# A nanobody on the helical face of a Leucothrix OmpH family protein

## The target face

The target is an OmpH family outer membrane protein from Leucothrix, and the binder is a nanobody (VHH). Structures and outcomes alike are computed here; no assay stands behind any of them.

Target sequence: MLYRSLSVAIIVLLSWFTYASMQSNQQIKQQLSLLQSQFGQNVEPLVEKQLLMNEQMEQIRAYMTKQDQIAKEKKKVEASLSRQKQITALYATYSKVLKADALRGAKKYPEASALLKGTKKEIWKAGDLYKEHQKSLRGLMQTIDALVNAWNAKDGSKNAAKVYNTLDKVLQDKSK
Starting nanobody: EVQLVESGGGLVQAGGSLRLSCVASGIPFYKGLSAWYRQPPGNERDWVATIHRRSTAYADSVKGRFTVSRDNAKNTLYLQMNSLEPEDTATYYCWDESKSIWGQGTLVTVSS

Here is the predicted structure of the unmutated complex.
């Protein structure tokens, strides 16, 4: 009688253990399937987003490189333009001195003196731009004042040769 | 010893062109200032154009129509006159600053 009760208890316990183990295996399979689904839904789109962001970063990098090249060329063109404007302004001043001296030669003294006086500002500024010629260019201020005074007194005996020869020398040195 | 000889003047119709030449002897043009002046009939001599080395200047009445140039190898100064008007009628003189000398002049007559 005791032997039968113990055998039934053992069979019941084994059956219960087998059933519990099968339930645990199914819960593990469900958790693995859920984890696989979460990985596919959450991680795979992040990898695609990373690849797209890397592609966009390459496009941005290429754009920034191109903008840097354009900025470099712009600075180069601006510097060349500034140099050409300075040379052109000094040539225009040189031409004005030639015109003033020709007006003196034609005895048009008011026009000659006014035009020559008008060149002083640009000649002074040229002394800042052409430092190696600063002394000679700024020395012309006294020369121009003396010529303007002489021409205003209808004394055309003195020409502007010192002025236009100095400007020619500066431009020869700088236009090479 | 030093001479300036102008040539190339003549009669031309309004709107026409002429090129004046000034040949120098005894001086090199390229070292100094050279100029063209003109004297209209019954009027005073008036400035036209100046060249000094590679820079030029023009009277307002001729700017854009006249061009002064120099051929250093031929020691010759030129005045190219385009779009001539009757008011350009004058005797044209070459001037050299270094010797303060004039040429004898060349007459330009522009008819309407």
């Amino acid at each position: 009688m005791l032997y039968r009760s113990l055998s039934v208890a053992i069979i019941v316990l084994l059956s219960w253990f087998t059933y519990a183990s099968m339930q645990s295996n199914q819960q593990i399979k469900q958790q693995l399937s859920l984890l696989q689904s979460q990985f596919g839904q959450n991680v795979e789109p992040l990898v695609e987003k990373q690849l797209l962001m890397n592609e966009q970063m390459e496009q941005i990098r290429a754009y920034m490189t191109k903008q840097d090249q354009i900025a470099k060329e712009k600075k180069k063109v601006e510097a060349s333009l500034s140099r050409q404007k300075q040379i052109t302004a000094l040539y225009a001043t040189y031409s004005k001195v030639l015109k003033a001296d020709a007006l003196r030669g034609a005895k048009k003294y008011p026009e000659a003196s006014a035009l020559l006086k008008g060149t002083k500002k640009e000649i002074w500024k040229a002394g800042d731009l052409y430092k190696e010629h600063q002394k000679s260019l700024r020395g012309l201020m006294q020369t121009i004042d003396a010529l303007v005074n002489a021409w205003n007194a209808k004394d055309g005996s003195k020409n502007a040769a010192k002025v236009y020869n100095t400007l020619d020398k500066v431009l020869q040195d700088k236009s090479k | 010893e030093v001479q300036l000889v102008e040539s190339g003047g003549g009669l031309v119709q309004a709107g026409g062109s002429l090129r004046l030449s000034c040949v120098a002897s005894g001086i090199p043009f390229y070292k100094g200032l050279s100029a063209w002046y003109r004297q209209p009939p019954g009027n005073e001599r008036d400035w036209v154009a100046t060249i000094h080395r590679r820079s030029t200047a023009y009277a307002d009445s001729v700017k854009g129509r006249f061009t002064v140039s120099r051929d250093n190898a031929k020691n010759t100064l030129y005045l190219q006159m385009n779009s001539l008007e009757p008011e350009d009628t004058a005797t044209y003189y070459c001037w050299d600053e270094s010797k303060s000398i004039w040429g004898q002049g060349t007459l330009v007559t522009v008819s309407s």

Residues are numbered sequentially along each chain as shown, not by an antibody scheme.

The site is mostly helical. Target residues Tyr91, Tyr94, Ser95, Leu98, Lys99, Asp101, Ala102, Arg104 and Gly105 line one side, and Tyr164, Asn165, Asp168 and Gln172 line another, with Lys108 and Asn159 in loops. It mixes greasy and aromatic surface with charges of both signs.

In the starting design, CDR2 does most of the work. Binder His52 hydrogen-bonds to target Tyr94 and Asn165, Arg53 forms a salt bridge with Asp168, and Ala57 rests on Leu98 and Lys99. Leu33 in CDR1 covers Tyr164, Glu97 in CDR3 hydrogen-bonds to Asn159, and framework Asp46 pairs with Lys108.

## CDR2 and CDR1 over the helices

Step 1 changes Arg53 to Ala and Ser55 to Arg, both in CDR2. The pair is strongly disfavored by the calculation, and the working design stays as it is. Arg53 had held target Asp168 through a salt bridge, while Ser55 sat against Tyr94. The variant has no reliably modelled interface, so the cause must be inferred: Ala cannot replace the charge pairing with Asp168. The separate effect of Arg55 is unknown.

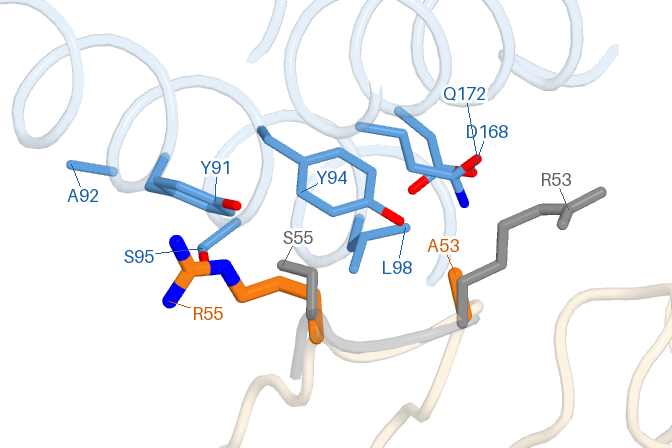
Close-up of the Arg53 to Ala and Ser55 to Arg changes, old side chains gray and new ones orange, with target residues including Tyr94, Asp168 and Gln172 in blue. Dashes in these pictures mark polar contacts in a single prediction; a bond that most other predictions lack is treated as absent in the text.

Step 2 changes Leu33 to Arg in CDR1 and Tyr58 to Asn in CDR2. Predicted affinity is far lower, so neither change is kept. Leu33 had packed against the ring of target Tyr164, and Tyr58 had only a light contact with Lys99. The new contacts cannot be read with confidence. A plausible reason is that a charged side chain is a poor substitute for a greasy one against Tyr164, though the two changes are not separated.

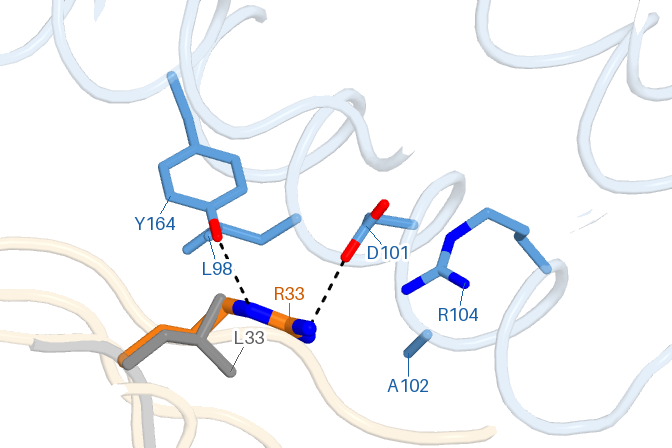
Close-up of the Leu33 to Arg change, with target residues Leu98, Asp101, Ala102, Arg104 and Tyr164.

## Thr56 and the tip of CDR3

Step 3 changes Thr56 to Ala in CDR2 and Glu97 to Asp in CDR3. By the score this variant is greatly inferior, and the working design is unchanged. Thr56 had used its backbone to hydrogen-bond to target Ser95, a bond that does not depend directly on its side chain. Glu97 had hydrogen-bonded to Asn159. Asp keeps the negative charge but is shorter, which may cost it that reach; the model gives no dependable contacts to confirm this.

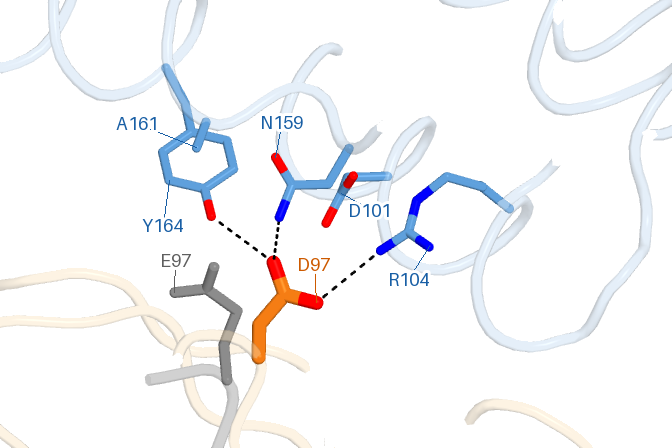
Close-up of the Glu97 to Asp change, with target residues Asp101, Arg104, Asn159, Ala161 and Tyr164.

## The CDR2 stretch from Arg54 to Ala57

Step 4 changes Arg54 to His and Ser55 to Trp. The variant is predicted to bind worse and is set aside. Arg54 had lain against target Gln172, and Ser55 against Tyr94. Trp could in principle suit an aromatic neighbor, but its bulk may be hard to fit here. With no trustworthy placement for either new side chain, that remains a guess.

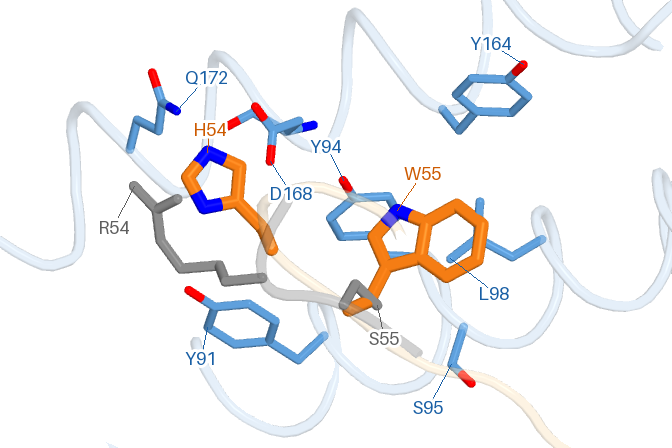
Close-up of the Arg54 to His and Ser55 to Trp changes, laid onto the earlier design's pose, with target residues including Tyr91, Tyr94 and Gln172.

Step 5 makes a single change, Ala57 to Gln. It is expected to hurt badly, and Ala57 remains. This small side chain had sat on target Leu98 and the Lys99 side chain. Gln is larger and polar, a likely mismatch for Leu98, although its own contacts are not modelled with confidence. Because nothing else changes, the predicted loss belongs to this position.

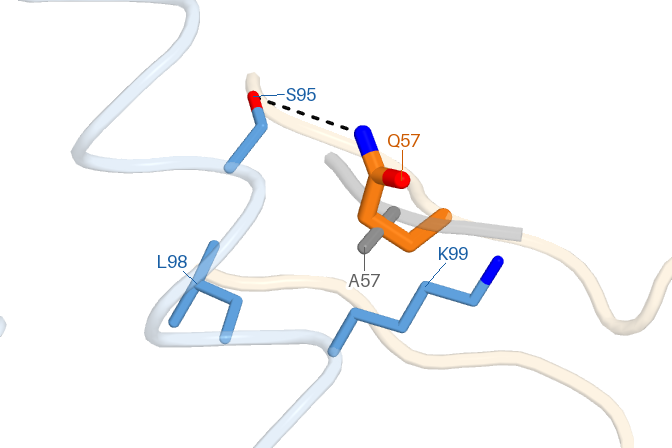
Close-up of the Ala57 to Gln change, with target residues Ser95, Leu98 and Lys99.

Step 6 changes Ala57 to Gln again, now together with Arg53 to His. The calculation again disfavors the result by a wide margin, and the working design does not move. Gln57 alone had already fared this poorly, so the pair says little about His53. His would not be expected to match the charge pairing of Arg53 with target Asp168, but the model shows no dependable contact for either residue.

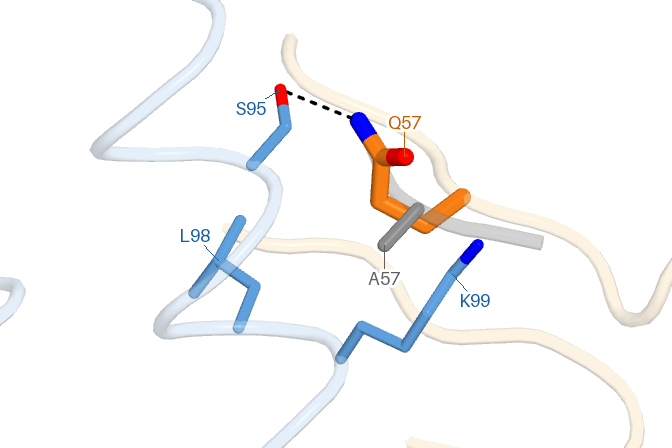
Close-up of the Ala57 to Gln change in the variant that also carries Arg53 to His, with target residues Ser95, Leu98 and Lys99.

## CDR3 beside Asp101 and Arg104

Step 7 changes Glu97 to Asn and Ser98 to Glu, both in CDR3. The variant is predicted to bind better and becomes the working design. Where Glu97 had one hydrogen bond to target Asn159, Asn97 hydrogen-bonds to Asp101, Arg104 and Tyr164 and packs against Asn159. Losing the negative charge probably suits the spot next to Asp101. Residue 98 has no steady target contact before or after, so its share is unclear. Elsewhere, Tyr37 gains contact with Gly105, while the Thr56 backbone bond to Ser95 disappears.

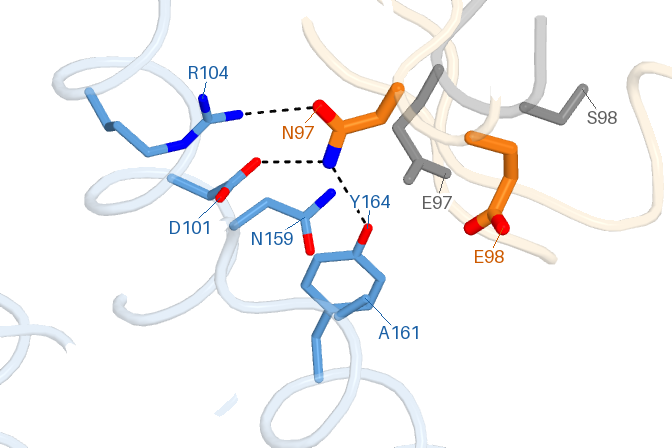
Close-up of the Glu97 to Asn and Ser98 to Glu changes, with target residues Asp101, Arg104, Asn159, Ala161 and Tyr164.

## The center of CDR2

Step 8 changes Ser55 to Met. Predicted affinity is higher, and Met55 is carried forward. Ser55 had touched only target Tyr94; Met55 spreads over Tyr91, Tyr94 and Ser95. A longer, greasy side chain plausibly suits this pair of aromatic rings. The gain comes even though His52 loses its backbone hydrogen bond to Tyr94, and it can be assigned to this one change.

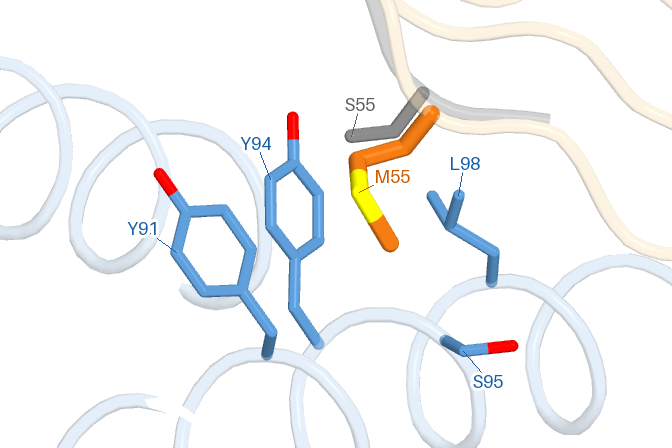
Close-up of the Ser55 to Met change, with target residues Tyr91, Tyr94, Ser95 and Leu98.

Step 9 changes Thr50 to Val and His52 to Met. The score hardly separates this variant from the working design, which is retained. Val50 packs more firmly than Thr50 on target Leu98 and Ala102, and Trp47 picks up Leu103. Met52 still covers Tyr94, Leu98 and Tyr164 but gives up the hydrogen bonds of His52 to Tyr94 and Asn165. Added greasy contact may offset the lost polar ones.

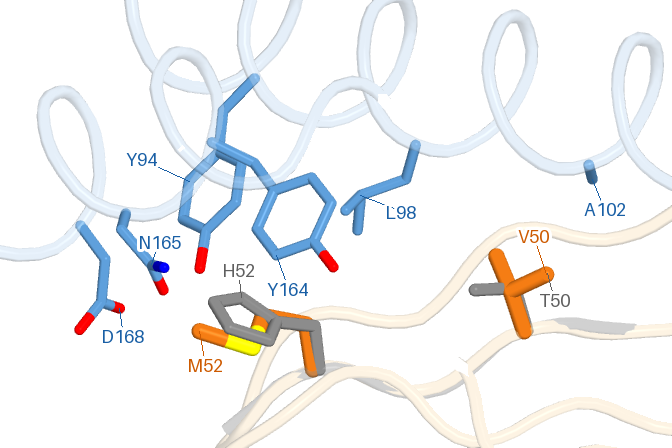
Close-up of the Thr50 to Val and His52 to Met changes, with target residues including Tyr94, Leu98, Ala102 and Asn165.

## CDR3 and its CDR2 and CDR1 neighbors

Step 10 changes Asn97 to Ala and nothing else. It is inferior by the score, so Asn97 stays. Asn97 had bonded to target Asp101, Arg104 and Tyr164, with a further backbone hydrogen bond to Asn159. Ala97 keeps no steady contact with the target. The likely reason is simple: Ala has no polar group in its side chain to replace those bonds.

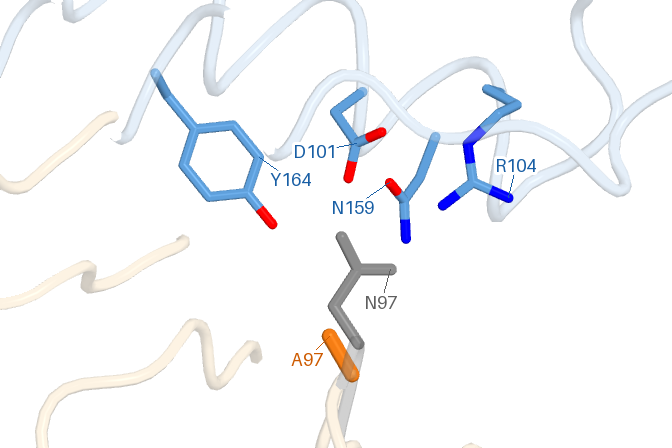
Close-up of the Asn97 to Ala change, with target residues Asp101, Arg104, Asn159 and Tyr164.

Step 11 changes His52 to Gln and Arg53 to His. The pair is expected to hurt, and the working design holds. Gln52 keeps its hydrogen bond to target Asn165 but loses the one to Tyr94. His53 still touches Asp168, without the salt bridge Arg53 had made. Either loss could contribute, and this step cannot divide the blame.

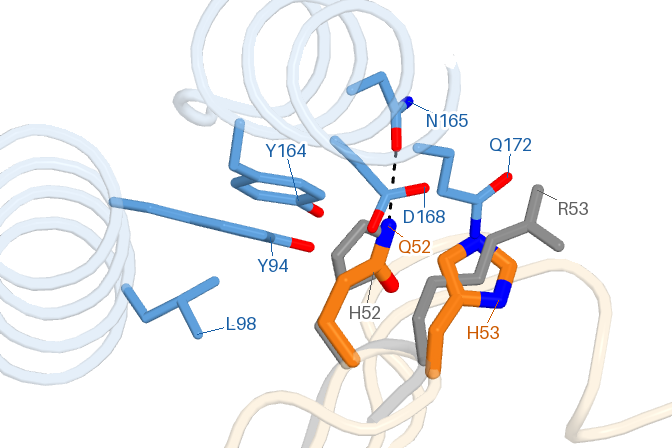
Close-up of the His52 to Gln and Arg53 to His changes, with target residues including Tyr94, Asn165 and Asp168.

Step 12 changes Tyr30 to Glu in CDR1 and Met55 to Val in CDR2. Predicted affinity is essentially unchanged, and the working design is kept. Residue 30 has no steady target contact in either form. Val55 still covers target Tyr91, Tyr94 and Ser95 and also reaches Leu98, which suggests that a smaller greasy side chain can serve here too.

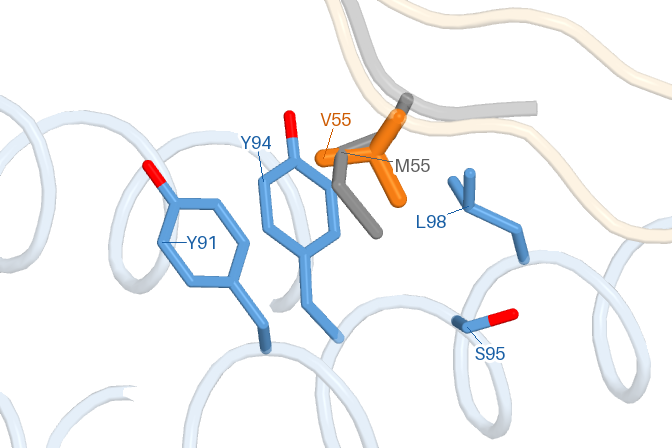
Close-up of the Met55 to Val change, with target residues Tyr91, Tyr94, Ser95 and Leu98.

Step 13 changes Leu33 to Val in CDR1 and Asn97 to Lys in CDR3. The calculation puts this variant far below the working design, which is unaffected. Leu33 had covered target Tyr164, and Asn97 had supplied the hydrogen bonds around Asp101 and Arg104. Lys97 would bring positive charge close to Arg104, a plausible source of trouble. No dependable contacts are modelled, and the part played by Val33 is unresolved.

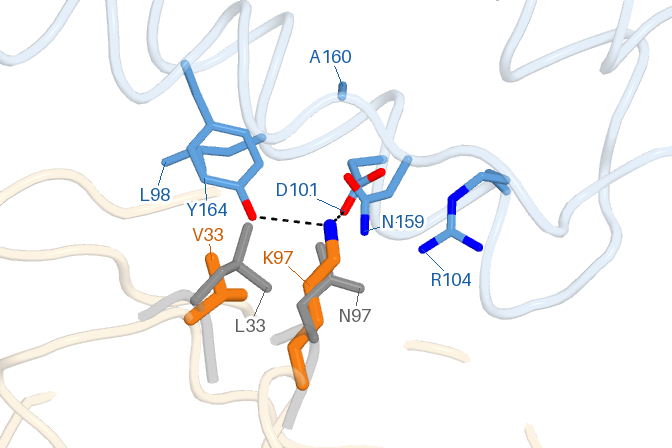
Close-up of the Leu33 to Val and Asn97 to Lys changes, with target residues including Asp101, Arg104, Asn159 and Tyr164.

## CDR2 positions 53 and 57

Step 14 changes Arg53 to Tyr and Ala57 to Val. It is favored by the calculation, and both changes enter the working design. Tyr53 gives up the salt bridge with target Asp168 but still packs on that residue. Val57 sits firmly on Ser95, Leu98 and Lys99, where Ala57 had made only light contact, and Met55 now reaches Leu98. More greasy surface over Leu98 probably helps, but the two changes are not tested apart.

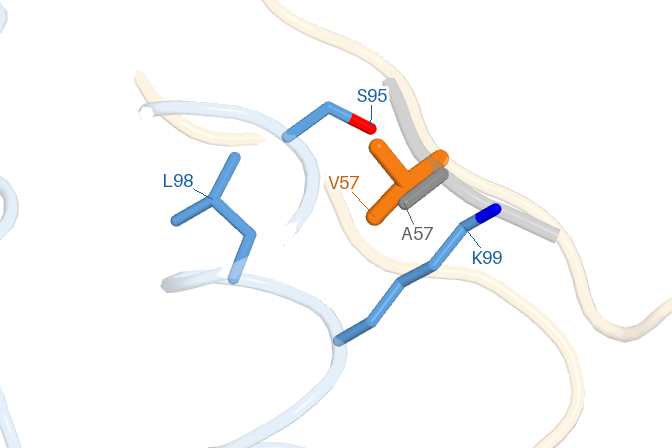
Close-up of the Ala57 to Val change, with target residues Ser95, Leu98 and Lys99.

Step 15 changes Val57 to Ile. The two are predicted to bind about equally well, and Val57 remains. Ile57 covers the same target residues, Ser95, Leu98 and Lys99, and His52 regains contact with Asp168. The slightly larger side chain seems to add little to what Val already provides.

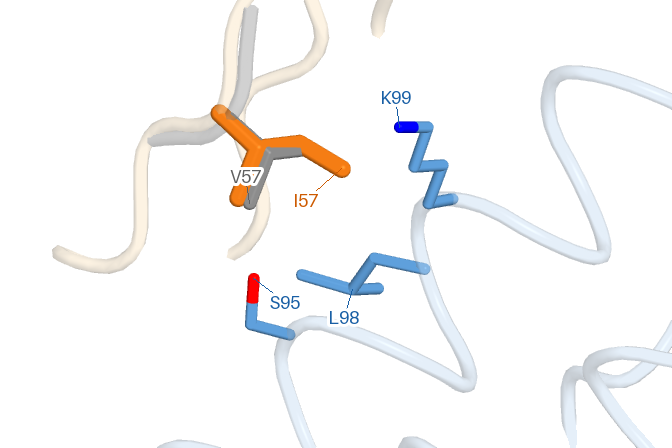
Close-up of the Val57 to Ile change, with target residues Ser95, Leu98 and Lys99.

## The resulting interface

The best design overall is the one reached at step 14, with Tyr53, Met55, Val57, Asn97 and Glu98. It is predicted to bind far better than the starting nanobody, and its interface is modelled with confidence.

Final nanobody: EVQLVESGGGLVQAGGSLRLSCVASGIPFYKGLSAWYRQPPGNERDWVATIHYRMTVYADSVKGRFTVSRDNAKNTLYLQMNSLEPEDTATYYCWDNEKSIWGQGTLVTVSS

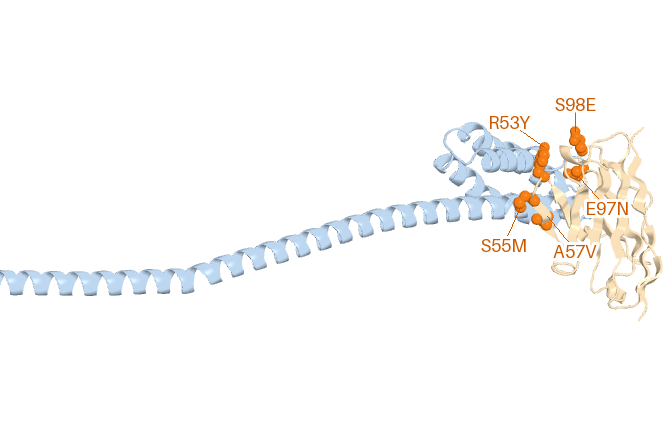
The whole final complex, target pale blue and binder pale orange, with the side chains that differ from the starting design as orange spheres.

## What this target wants from a binder

The predictions favor a greasy CDR2 surface over target Tyr91, Tyr94, Ser95 and Leu98. At binder position 55, Met improves on Ser by itself, and Val appears to serve about as well; Arg and Trp both appear only in disfavored pairs. Position 57 wants a compact, branched greasy side chain: Val and Ile score alike, while Gln alone is very costly.

Position 97 calls for a neutral side chain that can hydrogen-bond among Asp101, Arg104, Asn159 and Tyr164. Asn does this, and removing its polar group lowers predicted affinity. Asp and Lys sit in strongly disfavored pairs, so charge there looks risky.

Position 53 is less settled. Tyr against Asp168 belongs to a favored pair, whereas Ala and His appear only in disfavored ones. At position 52, His bonds to Tyr94 and Asn165, yet Met beside Val50 scores about the same, so those bonds may be replaceable. Leu33 is best kept over Tyr164, since Arg and Val both come with large predicted losses, though never alone.

Two framework features remain untested: the salt bridge of binder Asp46 with target Lys108, worth preserving, and binder Lys63, whose like charge lies close to target Lys99 and deserves a look.